# Mutations in a minibinder against a DUF6924 protein

The target is a DUF6924 domain-containing protein from Planctomycetia.

Target sequence: MSHDSGDVSAHDPWVIRTFKDRPELWASLKQRISAPVGSYGFLANVKYVEDPKYYGLSDIDLVHALPADYPGGFVFAATGETSPDDEDIVTLHYFYPNSTNAADYDRPPSAVPADELQSVRHLPHVVQELENNLSIANIDMEDVHNGVPADGIYRGIDL

Starting binder sequence: VSRPIVLRLLASMSPEERREYIERKIEVTGNLLAAAQERGFDPSYIERLREARRFLEEELRKAQ

This is the structural model for those sequences.
Amino acid sequence: MSHDSGDVSAHDPWVIRTFKDRPELWASLKQRISAPVGSYGFLANVKYVEDPKYYGLSDIDLVHALPADYPGGFVFAATGETSPDDEDIVTLHYFYPNSTNAADYDRPPSAVPADELQSVRHLPHVVQELENNLSIANIDMEDVHNGVPADGIYRGIDL
Amino acid sequence: VSRPIVLRLLASMSPEERREYIERKIEVTGNLLAAAQERGFDPSYIERLREARRFLEEELRKAQ
């Protein structure tokens, strides 16, 4: 069975359902992540993934479970978590090497060291901002971490 | 800024996929730049968007 290599969406990062049950929550999260943001109607360019093999995985175990040909160096996980203020949480996992060694850029997701994984909890609508800016290399994880307030939840920039 | 991962991703694409992907990203980048300018964002943020656009435009030229 052949894969259609002409499909541009094949190169978009994933939003992965990592929680079992609560199908209404997953449907709601997809709707909120896909909603146009701001007056320019910015869209998150993502693929939504549901596969039971991803359910309940920890941050690094999720990254290690990605296919060897996963595009790029970041992924979003919908964990089903809510904040103390009843806000639904999505988590960005960034695993692109911070290295000048070219061989590190060839490693598959399953070879990512746990201490090189950078994870940020954020609101669903923020997927758009992170995807748009990370995909064009306009921001790095220092920019994101600097924006995380005391409660640990990144709420994005107001663009 | 992580341009090496973008370059590796582009290199994995067919010429047609690469052109379409870059064109999509140029449109997004142009809209981000316009929005940031309209909102009066920090000059260094605006300059990074301009640099990202120049990078993508050069890659598009190479893909044609």
């Amino acid at each position: 069975m052949s894969h259609d290599s002409g499909d541009v969406s094949a190169h978009d990062p994933w939003v992965i359902r990592t929680f079992k049950d609560r199908p209404e929550l997953w449907a709601s999260l997809k709707q909120r992540i896909s909603a146009p943001v701001g007056s320019y109607g910015f869209l998150a360019n993502v693929k939504y993934v549901e596969d039971p093999k991803y359910y309940g995985l920890s941050d690094i175990d999720l990254v290690h479970a990605l296919p060897a040909d996963y595009p790029g160096g970041f992924v979003f996980a919908a964990t089903g978590e809510t904040s103390p203020d009843d806000e639904d949480i999505v988590t960005l996992h960034y695993f692109y090497p911070n290295s000048t060694n070219a061989a590190d850029y060839d490693r598959p997701p399953s070879a990512v060291p746990a201490d090189e994984l950078q994870s940020v909890r954020h609101l669903p609508h923020v997927v758009q901002e992170l995807e748009n800016n990370l995909s064009i290399a306009n921001i790095d994880m220092e920019d994101v971490h600097n924006g995380v307030p005391a409660d640990g939840i990144y709420r994005g920039i107001d663009l | 800024v992580s341009r090496p991962i973008v370059l590796r991703l582009l290199a994995s694409m067919s010429p047609e996929e690469r052109r379409e992907y870059i064109e999509r990203k140029i449109e997004v980048t142009g809209n981000l730049l316009a929005a940031a300018q309209e909102r009066g964002f920090d000059p260094s943020y605006i300059e990074r968007l301009r640099e990202a656009r120049r990078f993508l435009e050069e890659e598009l030229r190479k893909a044609q």

All structures and binding outcomes described here are computed predictions rather than measurements.

## R48Q + L49I

In binder helix 3, Arg48 forms a salt bridge with target Asp143 and hydrogen-bonds to the backbone of target Asn138, against which Leu49 rests. Replacing both is predicted to be harmful, so the starting design remains the parent sequence. Gln48 keeps the hydrogen bond but loses the salt bridge, and Ile49 only grazes Asn138. Either loss could be responsible.

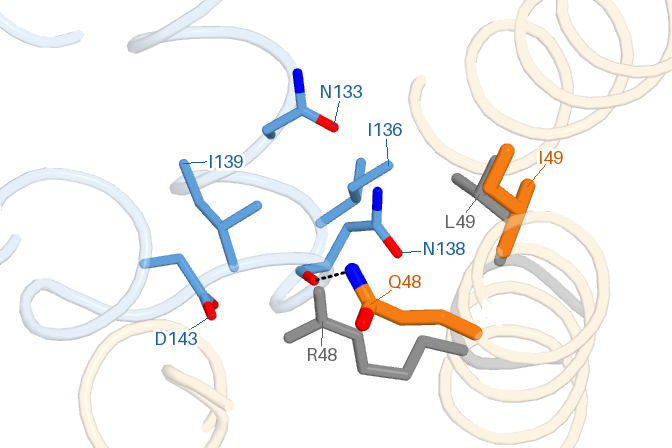
R48Q + L49I near target Asn138 and Asp143, with old side chains in gray, new ones in orange and target residues in blue. These views use one predicted model apiece and draw its polar contacts as dashes; the text goes by what most predictions agree on, which may be fewer bonds.

## L9S + L32Y + F41R

Binder Leu9 touches target Pro71, Leu32 meets target Phe42 and Leu159, and Phe41 lies against target Ile157 and Leu159. This mutant is predicted to be very harmful and is discarded. No reliable bound arrangement emerges, so its contacts are unknown. Making these hydrophobic positions more polar may remove packing that anchors the binder.

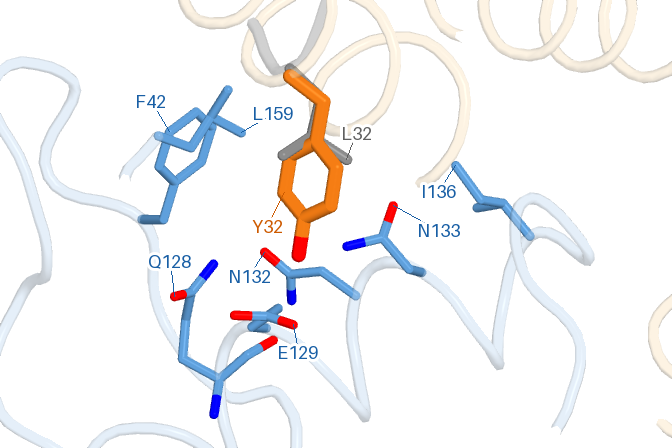
L32Y, overlaid on the parent pose, among target Phe42, Asn132, Ile136 and Leu159.

## I5L + L9G + A34S

Binder Ile5, Leu9 and Ala34 contact target Tyr96, Pro71 and Tyr40, respectively. The combination is predicted to be very harmful, and the parent sequence stands. Again the binder cannot be placed with confidence. Removal of Leu9, shared with the previous mutant, is a plausible cause, and glycine may also destabilize helix 1, but neither mutant isolates this position.

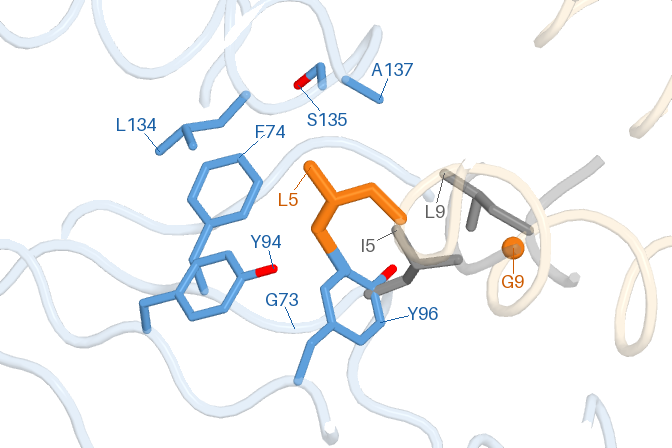
I5L + L9G with target Phe74, Tyr94 and Tyr96.

## M13E + E17M + T29S

Binder Met13 sits against target His11, Glu17 against target Ser5, and Thr29 against target Ile136. Mutating them together is predicted to be strongly harmful, and none of the mutations is kept. The modelled complex is too uncertain for contacts to explain the result.

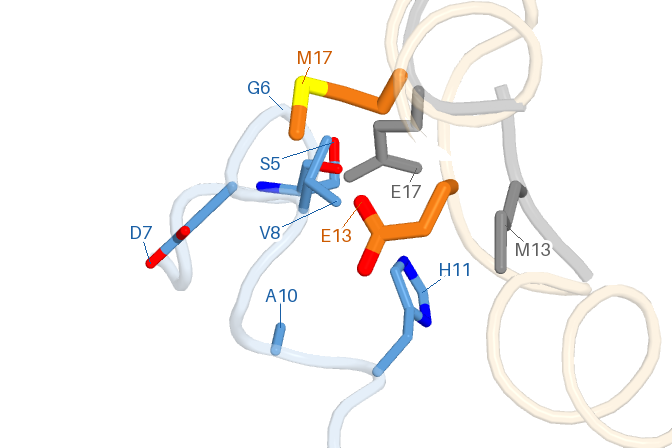
M13E + E17M, overlaid on the parent pose, near target Ser5, Asp7 and His11.

## P4Q + R24F + F41A

Binder Pro4 contacts target Tyr105, and Phe41 contacts target Ile157 and Leu159. In helix 2, Arg24 lies along target Val8 and Asn45 and pairs with target Asp12. The mutant is predicted to be helpful and becomes the parent sequence.

Gln4 still meets Tyr105, Phe24 stays against target Asn45 without the salt bridge, and Ala41 scarcely reaches Leu159. Binder Arg3 gains a hydrogen bond to the backbone of target Ala137, and binder Tyr45 trades Ile157 for Leu159. An aromatic ring may suit the surface by target Asn45 better than a flexible charged side chain, although the credit cannot be divided among the mutations.

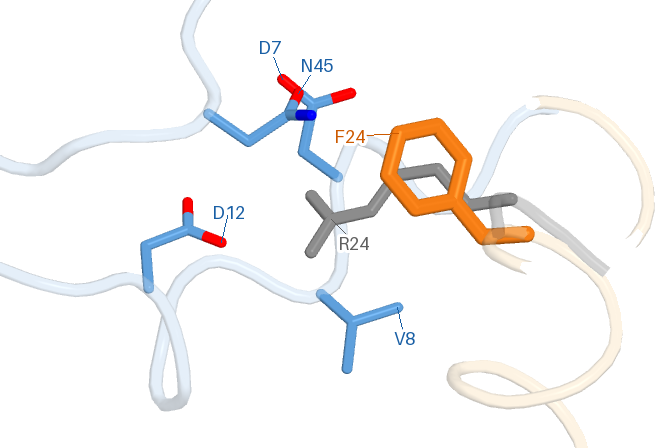
R24F beside target Val8, Asp12 and Asn45.

## I5D + Y45W

Ile5, in binder helix 1, rests on target Tyr96. Tyr45, in helix 3, hydrogen-bonds to target Asn133 and touches target Leu159. Together these mutations are predicted to be helpful, and both enter the parent sequence.

Asp5 retains the Tyr96 contact and hydrogen-bonds to target Tyr94 and Tyr105, whose hydroxyls are natural partners for a carboxylate. Trp45 spreads across target Asn133, Ile139, Ile157 and Leu159, while binder Val1 settles against target Phe74, Tyr96 and Leu134. The gain could come from the polar bonds, the broader packing or both.

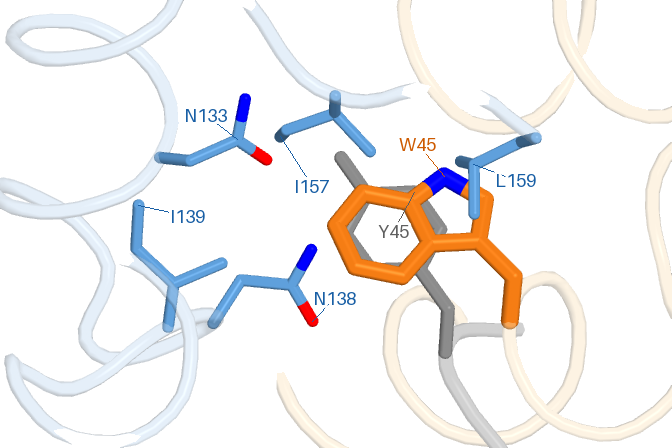
Y45W among target Asn133, Ile139, Ile157 and Leu159.

## S2A + E20A + R48I

Binder Ser2 and Glu20 only skim the target, whereas Arg48 bonds to the backbone of target Asn138 and pairs with target Asp143. The predicted effect is harmful, leaving the parent sequence unchanged. Ile48 touches Asn138 but makes neither polar interaction. Ala2 meets target Ala137, and neighboring Val1 loses its newly gained packing. As with R48Q, the missing salt bridge is a likely contributor.

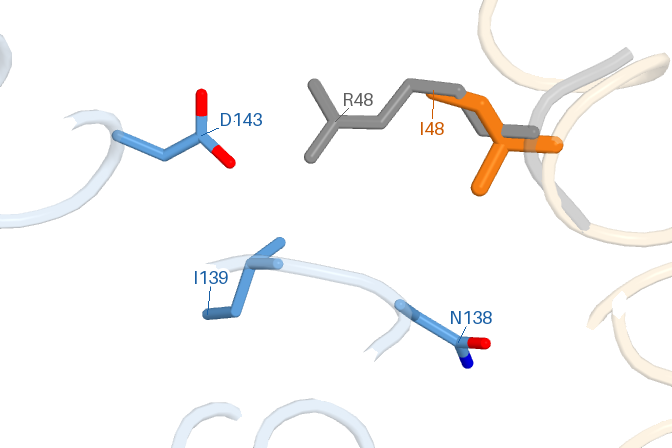
R48I near target Asn138, Ile139 and Asp143.

## M13T + Y21W + W45Y

Binder Met13 and Tyr21 both contact target His11, and Trp45 covers the target patch around Ile139 and Ile157. This set is predicted to be harmful and is dropped. Thr13 and Trp21 still reach His11. Tyr45 hydrogen-bonds to target Asn133 but gives up Ile139 and Ile157, and binder Val1 loses target Phe74 and its backbone hydrogen bond with Ile139. Loosening around Ile139 may account for the decline.

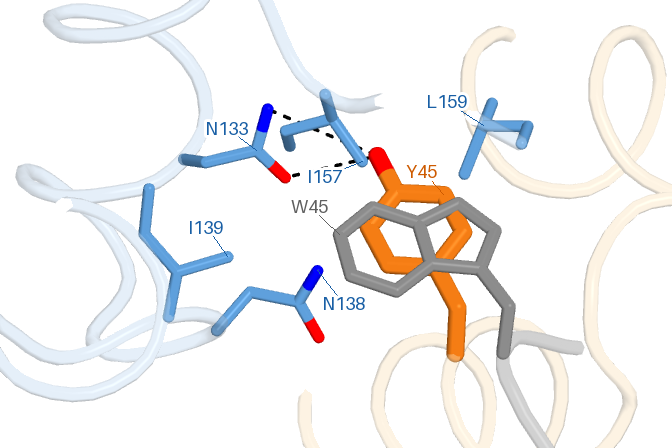
W45Y with target Asn133, Ile139, Ile157 and Leu159.

## E27D + E38R + L49Y

Binder Glu27 touches target Met1, Glu38 hydrogen-bonds to target Tyr40, and Leu49 leans on target Asn138. The mutations are predicted to be harmless but bring no gain and are not retained. Asp27 has no stable partner, and Arg38 touches Tyr40 without the hydrogen bond. Tyr49 keeps Asn138, reaches target Ile136 and hydrogen-bonds to target Asn133, which may offset those losses.

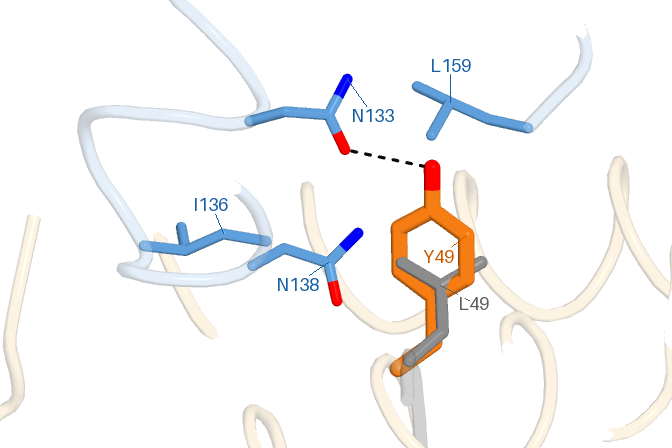
L49Y beside target Asn133, Ile136 and Asn138.

## Q4V + W45N

Binder Gln4 lies against target Tyr105, while Trp45 spans target Asn133, Ile139, Ile157 and Leu159. Exchanging both is predicted to be harmless, with essentially no change, and the parent sequence is kept. Val4 maintains the Tyr105 contact. The binder's new Asn45 touches Leu159 and hydrogen-bonds to the backbone of target Asp158. That bond may compensate for the lost packing, suggesting that a large ring is not essential here.

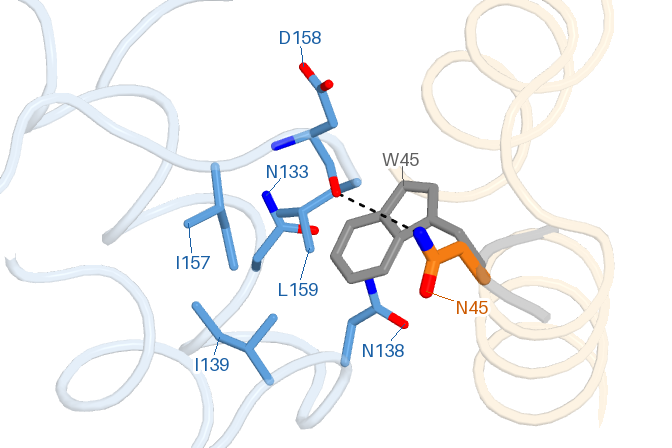
W45N near target Ile157, Asp158 and Leu159.

## W45Y + L49V

Binder Trp45 and Leu49 lie a turn apart in helix 3, facing the target's Ile139 patch and Asn138, respectively. The pair of mutations is predicted to be harmful and is set aside. Tyr45 bonds to target Asn133 and touches target Leu159, while Val49 holds Asn138 only through a backbone hydrogen bond. Binder Val1 again loses target Phe74 and its bond to Ile139. The recurrence casts suspicion on W45Y, though the shorter Val49 may contribute.

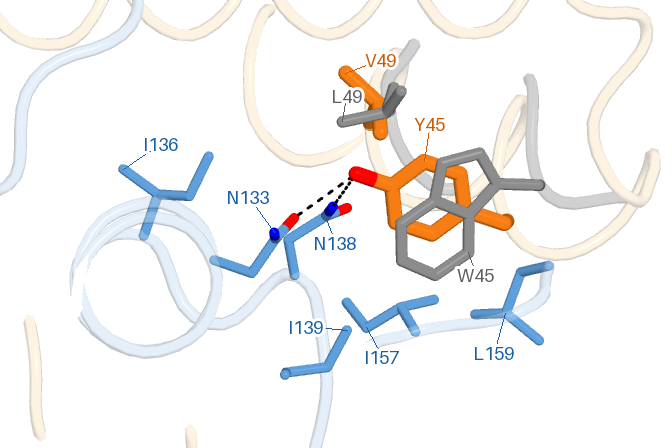
W45Y + L49V among target Asn133, Asn138, Ile139 and Leu159.

## E20Y + N31Y + L49A

Binder Glu20 brushes target Ser5, Asp7 and Val8. Asn31 nestles among target Met1, Tyr40 and Phe42, and Leu49 contacts target Asn138. The outcome is predicted to be very harmful, so the parent sequence stays.

Tyr20 reaches target Gly6, and Tyr31 keeps the partners of Asn31. Ala49 makes only a backbone hydrogen bond to Asn138, and binder Arg48 no longer rests against that residue. Thinner packing there fits the Ile49 and Val49 mutants, but the contacts do not explain the size of this decline.

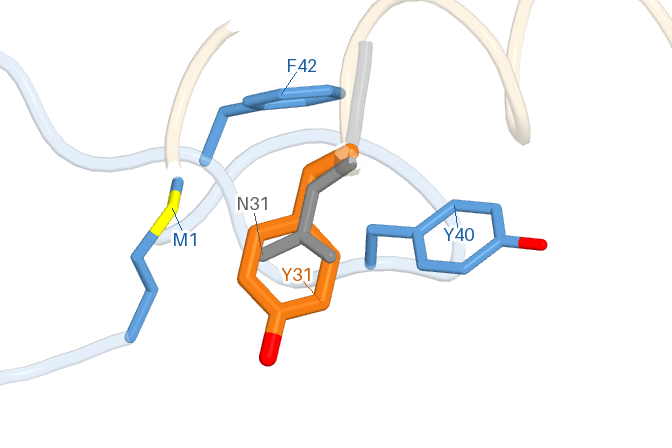
N31Y with target Met1, Tyr40 and Phe42.

## D42T + L56F

Asp42, in a binder loop, has no lasting contact with the target, and Leu56, in helix 3, touches target Ile136. This mutant is predicted to be harmless, roughly matching the parent sequence without replacing it. Thr42 remains unengaged and Phe56 meets Ile136, which suggests that either hydrophobic side chain can fill that role.

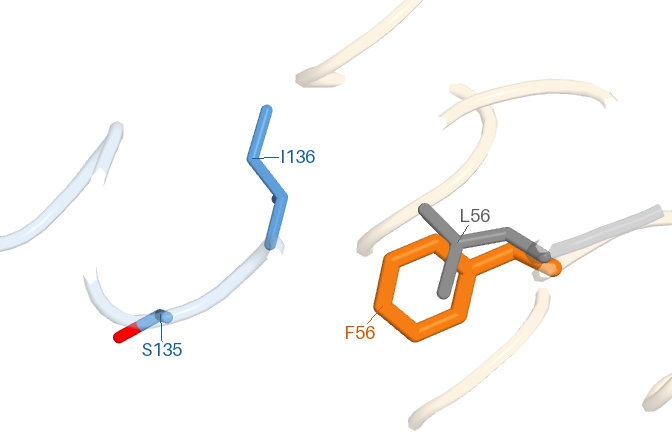
L56F beside target Ser135 and Ile136.

## E17T + N31M + R39F

Along binder helix 2, Glu17 sits close to the similarly charged target Asp7, Asn31 meets target Met1, Tyr40 and Phe42, and Arg39 just grazes target Leu159. The mutations are predicted to be harmless overall and are not adopted. Thr17 contacts target Asp7 and Val8 without repulsion, Met31 keeps both aromatic partners but loses Met1, and Phe39 reaches Tyr40. Small gains and losses may cancel.

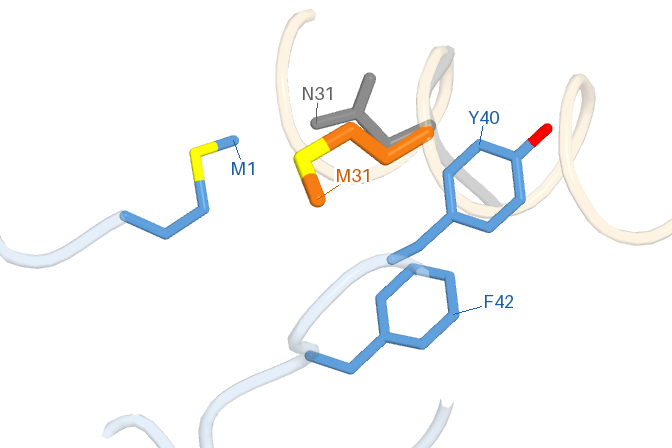
N31M near target Met1, Tyr40 and Phe42.

## D5F + A52L

Binder Asp5 hydrogen-bonds to target Tyr94 and Tyr105, and Ala52 makes only glancing contact with target Ile136 and Asn138. Replacing them is predicted to be strongly harmful, and the mutant is rejected.

Phe5 lies against target Tyr96, Tyr105 and Ala137 but cannot make the hydrogen bonds, and Leu52 presses on Ile136 and Asn138. Binder Val1 loses target Phe74, Tyr96 and Leu134. The added bulk probably fails to repay the lost bonds and Val1 packing, though Leu52 may share the blame.

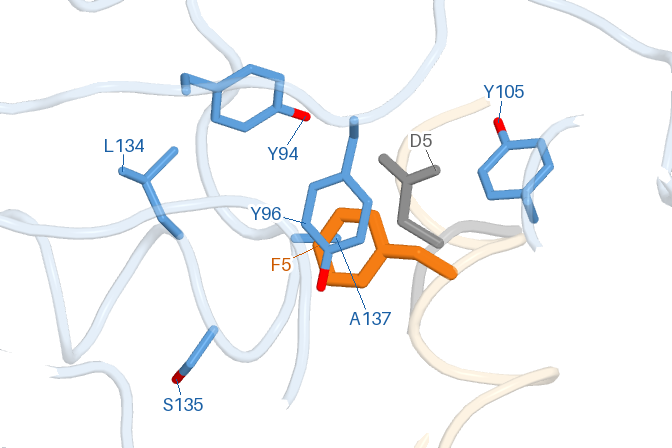
D5F among target Tyr94, Tyr96, Tyr105 and Ala137.

## E17F + E38R + A52S

Binder Glu17 adjoins target Asp7, Glu38 hydrogen-bonds to target Tyr40, and Ala52 skims target Ile136 and Asn138. This combination is predicted to be harmful and is not carried forward. Phe17 contacts target Gly6 and Asp7, Arg38 bonds to Tyr40, and Ser52 bonds to Asn138. These contacts offer no clear explanation. Losses elsewhere may matter, including the packing of binder Asp5 against target Tyr105 and of binder Phe24 against target His3.

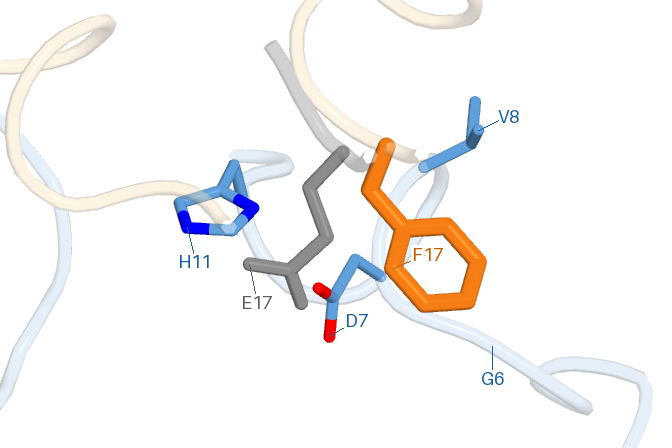
E17F near target Gly6, Asp7, Val8 and His11.

## P4Q + I5D + R24F + F41A + Y45W

The best design carries these five mutations. It is predicted to bind far better than the starting design, and its interface is modelled with confidence.

Final binder sequence: VSRQDVLRLLASMSPEERREYIEFKIEVTGNLLAAAQERGADPSWIERLREARRFLEEELRKAQ

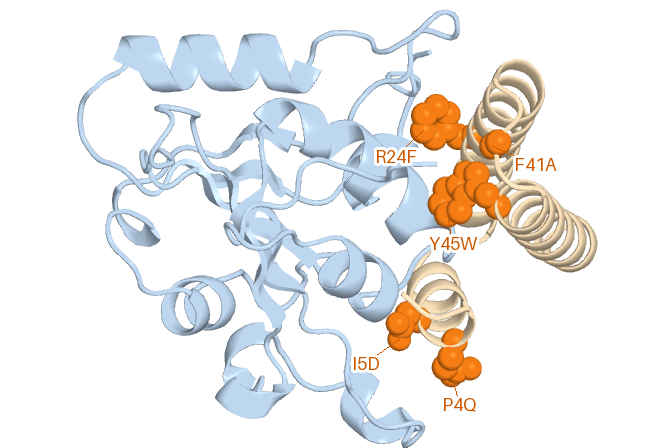
The whole final complex, with the target in pale blue, the binder in pale orange and side chains that differ from the start as orange spheres.

## What the predictions favor

Because mutations are always combined, preferences at single positions are inferences. At the binder's N-terminus, the predictions favor Val1 tucked against target Phe74, Tyr96 and Leu134, and a small hydrogen-bond acceptor, Asp5, facing target Tyr94 and Tyr105. Binder Arg8 pairs with target Asp106, and hydrophobic Leu9 covers target Pro71.

In helix 2, the favored design places aromatic Phe24 against the target's N-terminal residues and Asn45, with Lys25 opposite target Glu131. Binder positions 31, 32, 34, 35 and 38 together cover target Tyr40 and Phe42.

In helix 3, the predictions favor Trp45 on target Ile139, Ile157 and Leu159, with asparagine tolerated. They also favor positively charged Arg48 opposite target Asp143, leucine or tyrosine at position 49 to reach target Asn138, and a hydrophobic residue at position 56 against target Ile136.

On the binder, the predictions disfavor serine or glycine at position 9, hydrophobic bulk at 5, tyrosine at 45, loss of the charge at 48, and small or β-branched side chains at 49. Every mutant that loosens Val1's packing is also predicted to be harmful, even when it adds contacts elsewhere.